Client: The site I want to bind on dihydrofolate reductase from Alphaproteobacteria mixes aromatic and aliphatic side chains with charged ones. How can a nanobody cover the greasy surfaces while satisfying the polar groups?

The target: MALIRGFIASSLDGRVADAAGGVEWLAPFRKVDPGYGAFIDLVGTVVMGRSTYDQIPSLGMGWPYAGKRGFVVTSRRGDPVQRGVRFWREGLPALVERLRDLDDGDAWVVGGAGLLAAFADQGALDRLSLLIAPVLLGEGTPLFPERSGAPRGLVLRGAASLAMGVVRLDYELPPLKSGRALGRGGAGAASRPPSPPDGAQA

The starting nanobody: QVQLVESGGGLVQAGGSLRLSCAASGILLSKVETAWYRQDPGKQRALVARILKDGSTSYDDSVKGRFTISRDNAKNTVHLQMNSLKPEDTAVYYCNAYLAFLFLDYWGQGTQVTVSS

Here is the predicted structure of the unmutated complex.
């Protein structure tokens, strides 16, 4: 079953874009290797919102993710100009089912931040690789928009200090409470009574 | 397909000048960050100069005042004017086009610059 993944950079104060919607504040950190090569080798499918997709034709490009399928989440009319890209209008739950059935690698939710958050809200974001740059932006597009609700716990899978003060964090997002607790293959803890001792850490 | 093709390298005497050019196809350089990198033998590529989408530029300290990056949007080319060249400037120079939000990173084949004393 394919994993649905995020791979994205933010400021220390949790912004993915500045107030103008730009990412030029990342330029000083460009030479830092984020581990993208190993990440993209896991990916068979790329998922993005319509505004993110529309930038690709504006660049004069064909599909930049060679050998990868594309889904563009949109309600707006039109067809993609690139082969291998499909506009998806059937809603996010149906897209998640389609992505889970794929057998040629994992799915990458490129963005924007709103789409990433929508996948997370549906329990459909399994992993997040986050690159934190040592910058405070103060305002701009938040990685995760504010919402009401209980705090949601994540599982840390990795943390690395990179060059120039950049930190990479790899989180797992556990299934939401009701419908997604069971993956028989990956779940070690479903329905077991708790063992007594715990460390407050780890 | 995205292609970046460098030209203008060669052998030059110290104190001389070269102009490197990078022609792009399959991507509009006005829409991305473009940069020149250099690679010394046995080392990783190092940033020399960059030009952002908005036309703002930045330079490595070792080349400030001697090198100028510029972009010609009509020809879809980026240039590095290299003045007052020193033997230490000898390296392979690479053109790069980068778009952070899509993790797109394209490189040319490189052009050799050799500065003799």
């Amino acid at each position: 079953m394919a994993l649905i993944r995020g791979f994205i950079a933010s400021s220390l104060d949790g912004r993915v874009a500045d107030a103008a919607g730009g990412v030029e504040w990342l330029a000083p950190f460009r030479k830092v290797d984020p581990g993208y090569g190993a990440f993209i080798d896991l990916v068979g499918t790329v998922v993005m919102g319509r505004s993110t997709y529309d930038q690709i034709p504006s660049l004069g490009m064909g599909w930049p993710y060679a050998g990868k399928r594309g889904f563009v989440v949109t309600s707006r009319r039109g067809d993609p100009v690139q082969r291998g890209v499909r506009f998806w209008r059937e809603g996010l739950p149906a897209l998640v089912e389609r992505l889970r059935d794929l057998d040629d690698g994992d799915a990458w939710v490129v963005g924007g931040a709103g789409l990433l958050a929508a996948f997370a809200d549906q329990g459909a974001l399994d992993r997040l690789s986050l690159l934190i740059a040592p910058v405070l932006l103060g305002e701009g597009t938040p990685l995760f928009p504010e919402r009401s609700g209980a705090p949601r716990g994540l599982v840390l899978r990795g943390a690395a200090s990179l060059a120039m003060g950049v930190v990479r964090l790899d989180y797992e997002l556990p299934p939401l409470k009701s419908g997604r607790a069971l993956g028989r293959g990956g779940a070690g803890a479903a329905s077991r009574p708790p063992s007594p001792p715990d460390g407050a850490q780890a | 397909q995205v292609q970046l093709v460098e030209s203008g390298g060669g052998l030059v005497q110290a104190g001389g000048s070269l102009r490197l050019s990078c022609a792009a196809s399959g991507i509009l350089l006005s829409k991305v960050e473009t940069a020149w990198y250099r690679q010394d033998p046995g080392k990783q590529r190092a940033l020399v100069a960059r030009i952002l989408k908005d036309g703002s530029t930045s330079y490595d300290d070792s080349v400030k005042g001697r090198f100028t990056i510029s972009r010609d949007n009509a020809k879809n080319t980026v240039h590095l004017q290299m003045n007052s060249l020193k033997p230490e400037d000898t390296a392979v120079y690479y053109c790069n086009a980068y778009l952070a939000f899509l993790f797109l990173d394209y490189w040319g084949q490189g052009t050799q610059v050799t500065v003799s004393s």

Consultant: We can compare each candidate with the template, meaning the best design so far. All structures and binding outcomes here are computed, and none is measured. Numbering runs sequentially along each chain, not by an antibody scheme. Mutations always refer to the nanobody.

Client: What does D54S do to the interaction?

Consultant: Nothing notable is predicted, so the template stays. Asp54 in CDR2 has no stable contact, and serine only grazes target Glu24.

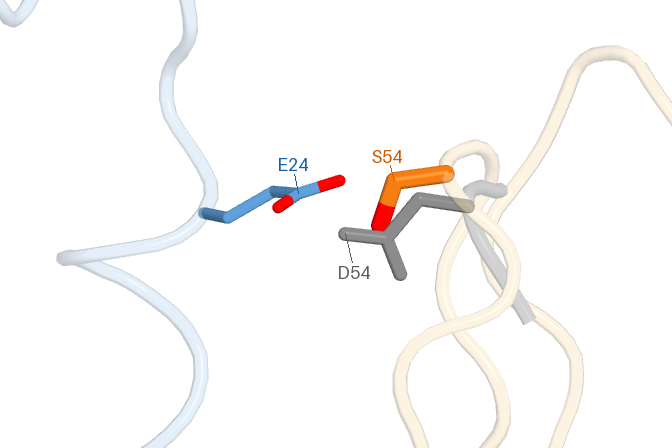
D54S beside target Glu24, with the old side chain gray, the new one orange and target residues blue. Dashes in these pictures mark polar contacts in a single prediction; only those that persist from model to model count as bonds in the text.

Client: Would L28D with D105E bind better or worse?

Consultant: Worse, by prediction, with no reliable placement. Leu28 in CDR1 lies against target Leu59 and Gly60 and shares a backbone hydrogen bond with Leu59, while Asp105 in CDR3 forms a salt bridge with target Arg30. Putting charge against leucine may be costly, but the longer acid could also contribute.

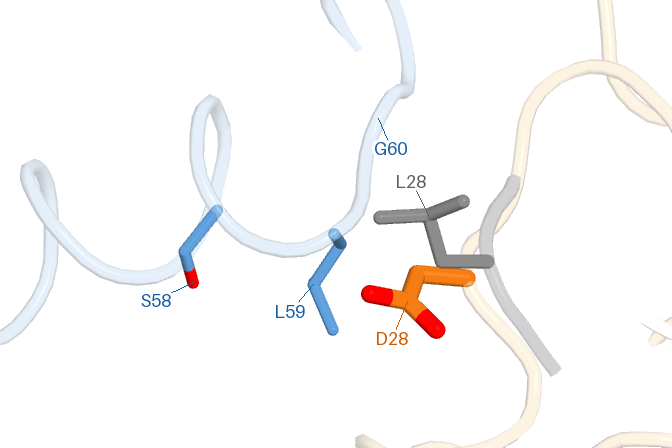
L28D with target Ser58, Leu59 and Gly60.

Client: Does A100L with Y106F retain, exceed or fall short of the template's binding?

Consultant: It is predicted to fall short, and its position is uncertain. In CDR3, Ala100 brushes target Val23 and Leu26, and Tyr106 rests on target Met61. Leucine might fit poorly, but the pairing hides which mutation matters.

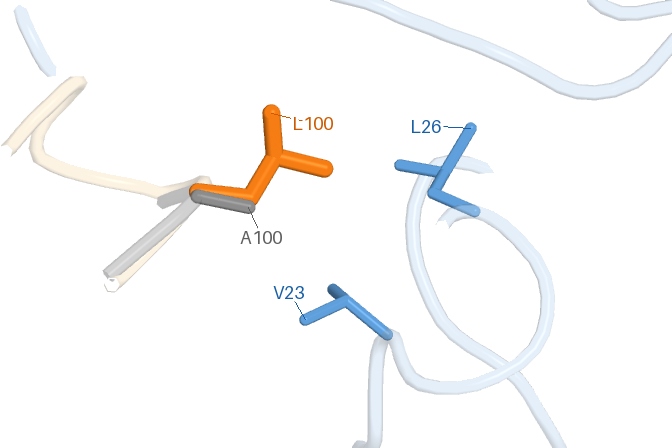
A100L with target Val23 and Leu26.

Client: Do T34V, A100Q and F103W together improve or spoil binding?

Consultant: They improve predicted binding, and this becomes the template. In CDR3, Trp103 keeps phenylalanine's contacts with target Phe7, Tyr36 and Trp108 and adds Pro34 and Leu131. Gln100 settles against target Val23 and Leu26, while position 34 in CDR1 stays off the interface. Fuller hydrophobic packing is a plausible reason, though no single mutation can take the credit.

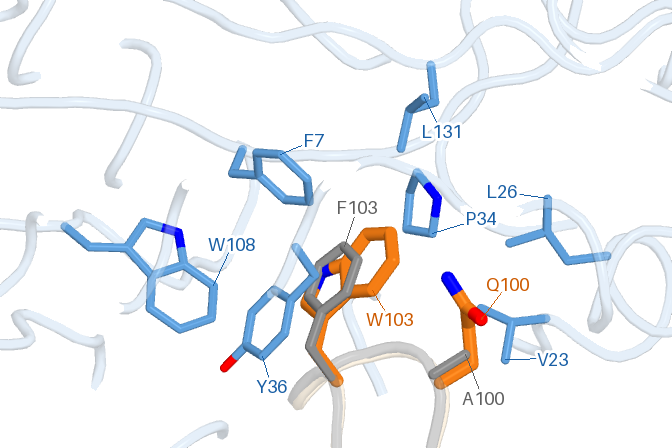
F103W and A100Q with target Phe7, Val23, Leu26, Pro34, Tyr36, Trp108 and Leu131.

Client: Would K53P be worth keeping?

Consultant: Not especially; modelled binding barely changes, so it is left out. Neither residue at this CDR2 position holds a target contact, although the nanobody's Phe101 trades target Gln55 for Val23.

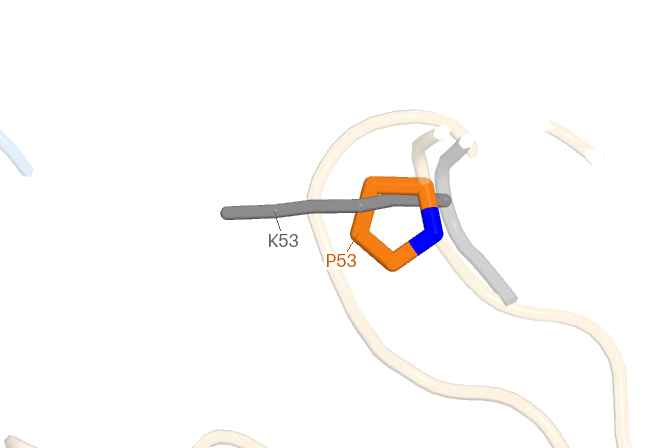
K53P, with no target residue close enough to draw.

Client: What do D105N and Y106L do to the interaction?

Consultant: They are predicted to loosen it greatly, leaving no dependable binding mode. Asparagine lacks the charge that pairs with target Arg30, and leucine removes the ring lying on target Met61. Either loss could matter.

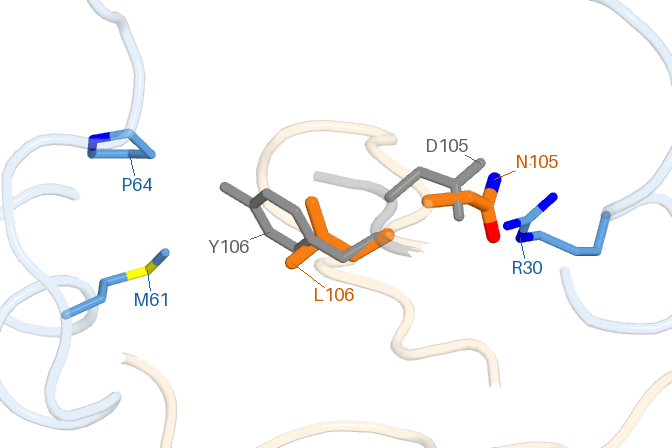
D105N and Y106L laid onto the earlier design's pose, with target Arg30, Met61 and Pro64.

Client: Is the candidate with G26S, W103E and Y106H better or worse?

Consultant: Far worse in the prediction, which cannot place it with confidence. Gly26 in CDR1 skims target Gly60 and Met61, and Tyr106 also meets Met61. My main suspect is Glu103, which offers a charge to the hydrophobic pocket that tryptophan fills.

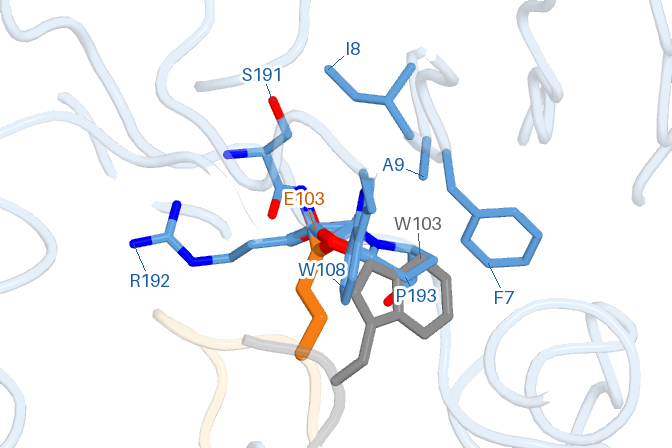
W103E with target Phe7, Ile8, Ala9 and Trp108.

Client: Does the combination of I27P, L102Y and Y106G match the template?

Consultant: It falls far short in computed binding, with no trustworthy arrangement. Ile27 in CDR1 and Tyr106 both cover target Met61. Leu102 in CDR3 touches target Ile56 and hydrogen bonds through its backbone to target Tyr65. The mutations may uncover the methionine and crowd the leucine's space.

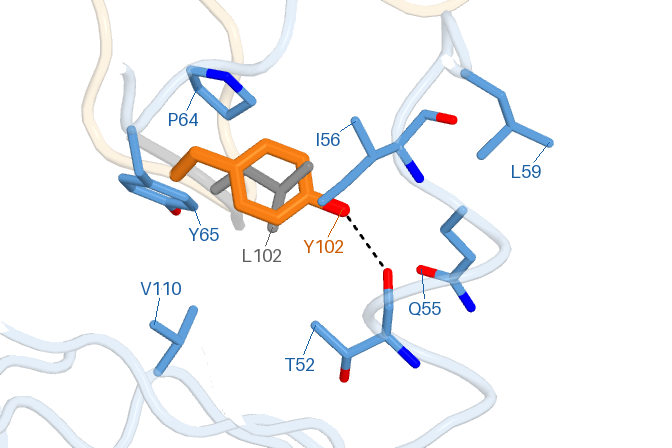
L102Y with target Ile56, Leu59, Pro64 and Tyr65.

Client: Do L102F and D105N tend to help or spoil binding?

Consultant: They spoil predicted binding badly, and the complex is uncertain. A rigid ring may not fit where leucine meets target Ile56, but the charge facing target Arg30 disappears too.

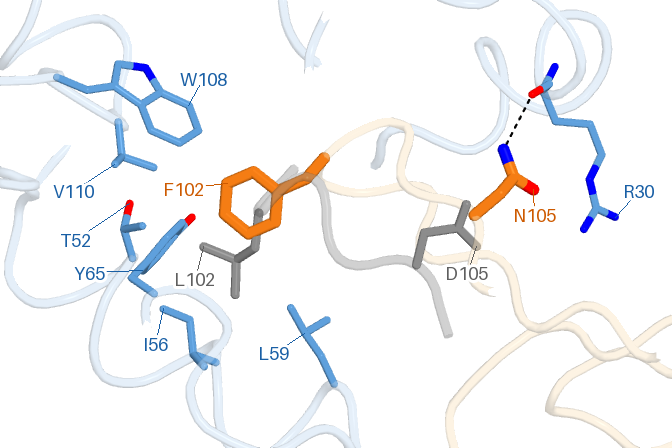
L102F and D105N with target Arg30, Ile56 and Tyr65.

Client: Would F101W, L102Y and Y106V be worth adopting?

Consultant: No, predicted binding declines sharply, without a clear placement. Phe101 in CDR3 lies against target Thr52, Gln55 and Gln201. Enlarging both it and Leu102 could overfill the site, while valine may cover target Met61 less well.

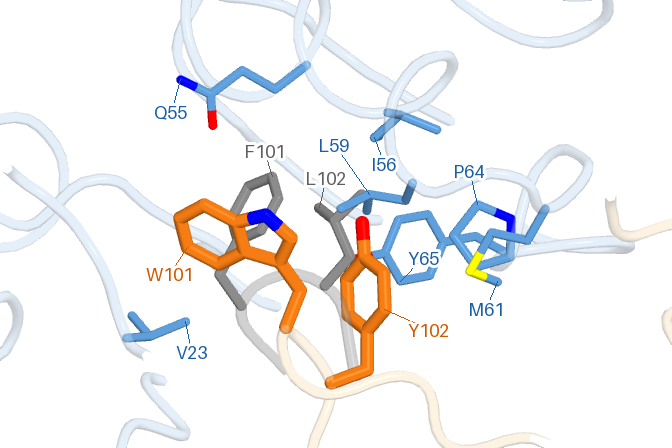
L102Y and F101W with target Val23, Gln55, Ile56 and Tyr65.

Client: What does F101R do by itself?

Consultant: It greatly loosens the predicted interaction, and no convincing complex emerges. On this template, a flexible, charged chain apparently cannot replace the ring against target Thr52, Gln55 and Gln201.

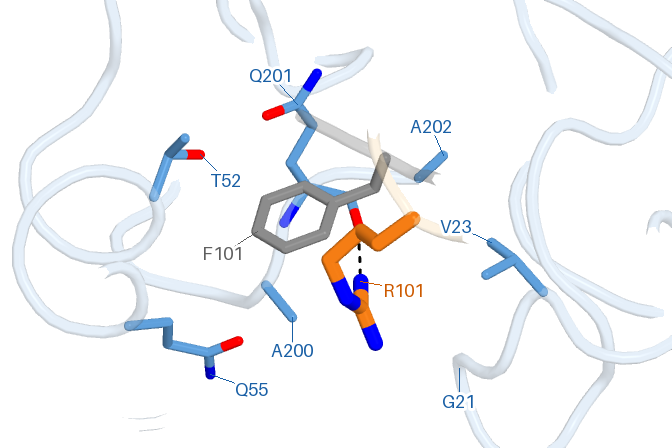
F101R with target Gly21, Val23, Thr52, Gln55 and Gln201.

Client: On the current template, would D54S bind better or worse?

Consultant: Better, as modelled, and it is carried forward. Where aspartate has no lasting contact, Ser54 hydrogen bonds to target Glu24, including through the backbone, and the backbone of neighboring Lys53 joins in. A hydroxyl plausibly suits that acid better than another negative charge, though its earlier neutral result suggests that context matters. Elsewhere, Leu102 gains packing with target Tyr65, and Gln100 bonds to target Arg30 as Asp105 loses its salt bridge.

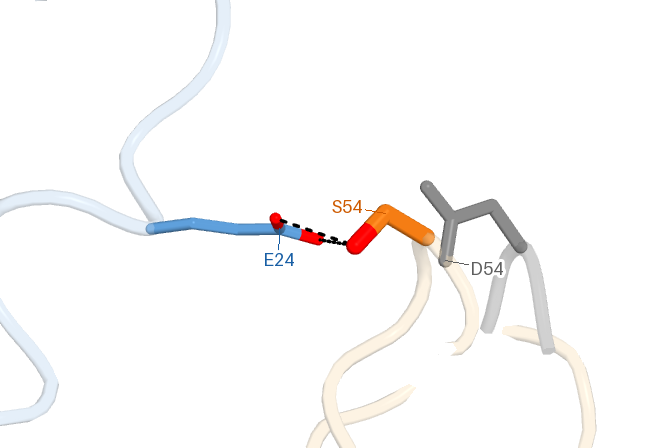
D54S with target Glu24.

Client: Does the candidate with E33W, L52R and W103M retain the template's binding?

Consultant: It is predicted to fall far short, and the nanobody shifts. In CDR1, Glu33's salt bridge with target Arg30 gives way to tryptophan packing on target Val23 and Glu24. Met103 still touches target Phe7, Tyr36 and Trp108, but loses Ile8, Ala9, Pro34, Leu131 and the hydrogen bond to Phe7's backbone. Arg50 in CDR2 also releases target Ala27. New salt bridges, from Arg52 to target Glu24 and from Asp105 to Arg30, apparently cannot compensate.

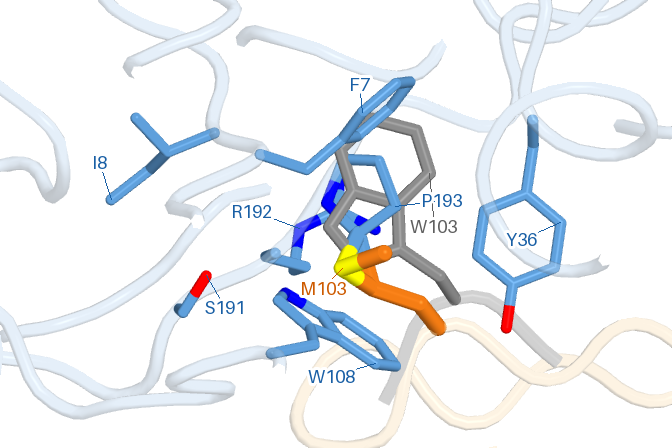
W103M with target Phe7, Ile8, Tyr36 and Trp108.

Client: Do K53P and T57I improve or spoil binding?

Consultant: They improve it in the prediction, and both enter the template. Proline gives up Lys53's backbone hydrogen bond to target Glu24, and position 57, also in CDR2, stays clear of the target. Leu52 gains target Ala27 and Asp105 regains target Arg30, while the recent Gln100 bond and Leu102 packing vanish. These exchanges do not clearly explain the gain.

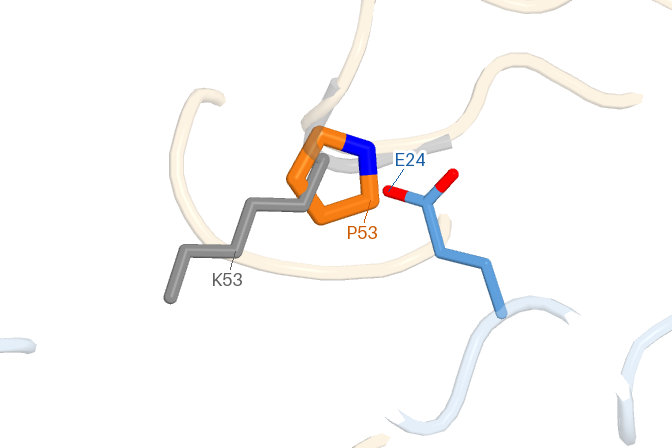
K53P with target Glu24.

Client: Would E33M be worth keeping?

Consultant: Not especially; expected binding is about the same, so glutamate stays. Methionine replaces the salt bridge to target Arg30 with packing against that residue and target Ala27, apparently an even trade.

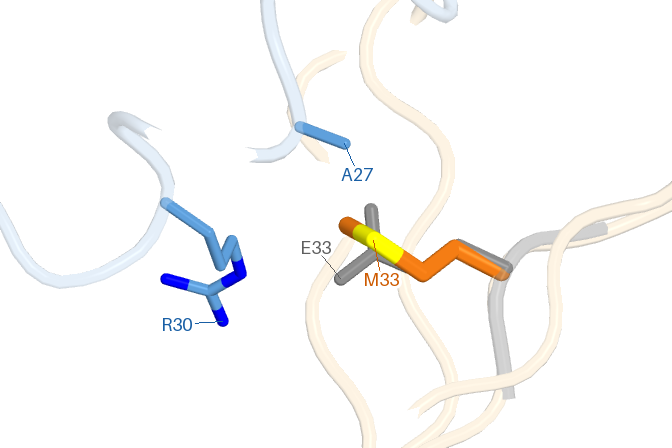
E33M with target Ala27 and Arg30.

Client: What do Y98R and L102S do to the interaction?

Consultant: They loosen it greatly in the prediction, and the placement becomes unreliable. Tyr98 in CDR3 leans on target Arg30, where another arginine could be repelled. Ser102 could still make the backbone bond to target Tyr65, but offers little hydrophobic bulk.

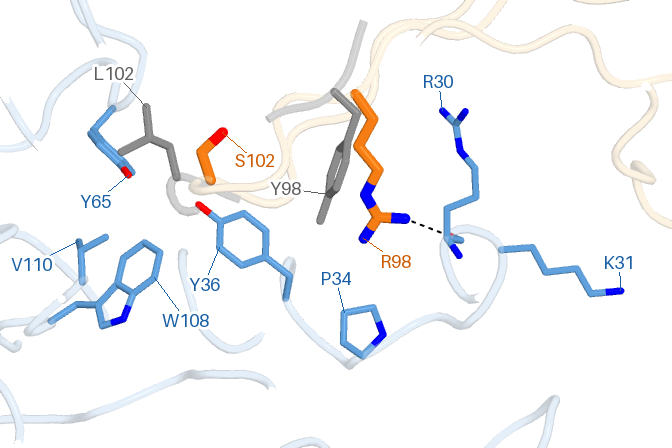
L102S and Y98R with target Arg30, Tyr36, Tyr65 and Trp108.

Client: Would L99V with F101R bind better or worse?

Consultant: Better, by prediction, making this the new template. Val99 in CDR3 keeps leucine's contact with target Leu59. Arg101 keeps phenylalanine's contact with target Val23, adds Gln55 and Ala202, and hydrogen bonds to Gly21's backbone. The nanobody's Val32 and Leu104 gain target Leu59 and Met61 respectively, though Trp103 loses a backbone bond to target Tyr36. Since F101R alone fares badly on an earlier template, the smaller valine or the intervening CDR2 mutations may let arginine fit.

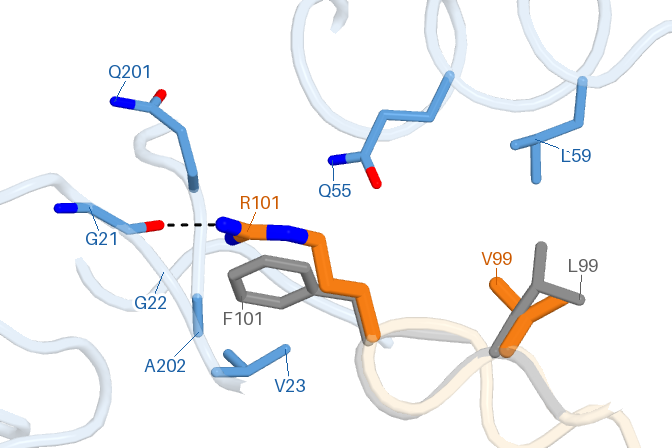
F101R and L99V with target Gly21, Val23, Gln55, Leu59 and Ala202.

Client: Does Y106F retain, exceed or fall short of that binding?

Consultant: It is predicted to retain it, and tyrosine stays. Either ring rests on target Met61, so the hydroxyl seems dispensable. That points toward A100L in the earlier pair, although the template differs.

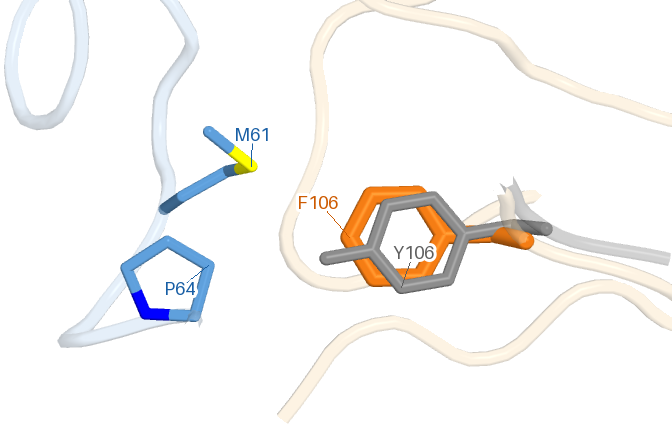
Y106F with target Met61 and Pro64.

Client: Which design is best overall?

Consultant: The one carrying T34V, K53P, D54S, T57I, L99V, A100Q, F101R and F103W. Its predicted binding is far better than the starting design's, and its modelled interface is confident.

Its sequence: QVQLVESGGGLVQAGGSLRLSCAASGILLSKVEVAWYRQDPGKQRALVARILPSGSISYDDSVKGRFTISRDNAKNTVHLQMNSLKPEDTAVYYCNAYVQRLWLDYWGQGTQVTVSS

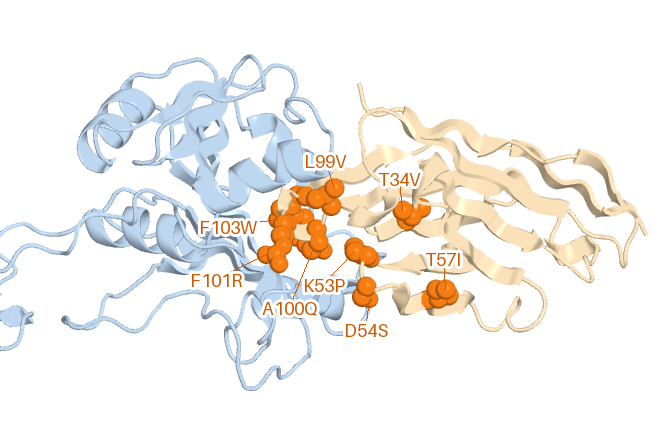
The final complex, with the target pale blue, the nanobody pale orange and side chains that differ from the start as orange spheres.

Client: What does this target want from a binder?

Consultant: The predictions favor a large aromatic at nanobody position 103, filling the pocket lined by target Phe7, Tyr36 and Trp108. They favor hydrophobic cover for target Leu59 and Met61, supplied by Ile27, Leu28, Val32, Val99, Leu104 and a ring at 106, with Leu102 kept beside target Tyr65.

Among the polar groups, they favor Ser54 facing target Glu24, Arg50 bonding to target Ala27's backbone, and Tyr98 and Asp105 meeting target Arg30. Gln100 suits target Val23 and Leu26, while Arg101 works only in some surroundings.

They disfavor candidates that put acids at 28 or 103, shrink 103, replace Leu102 with a ring or serine, neutralize 105, bring arginine to 98, or make 106 nonaromatic. All those mutations come in combinations, so each warning is an inference.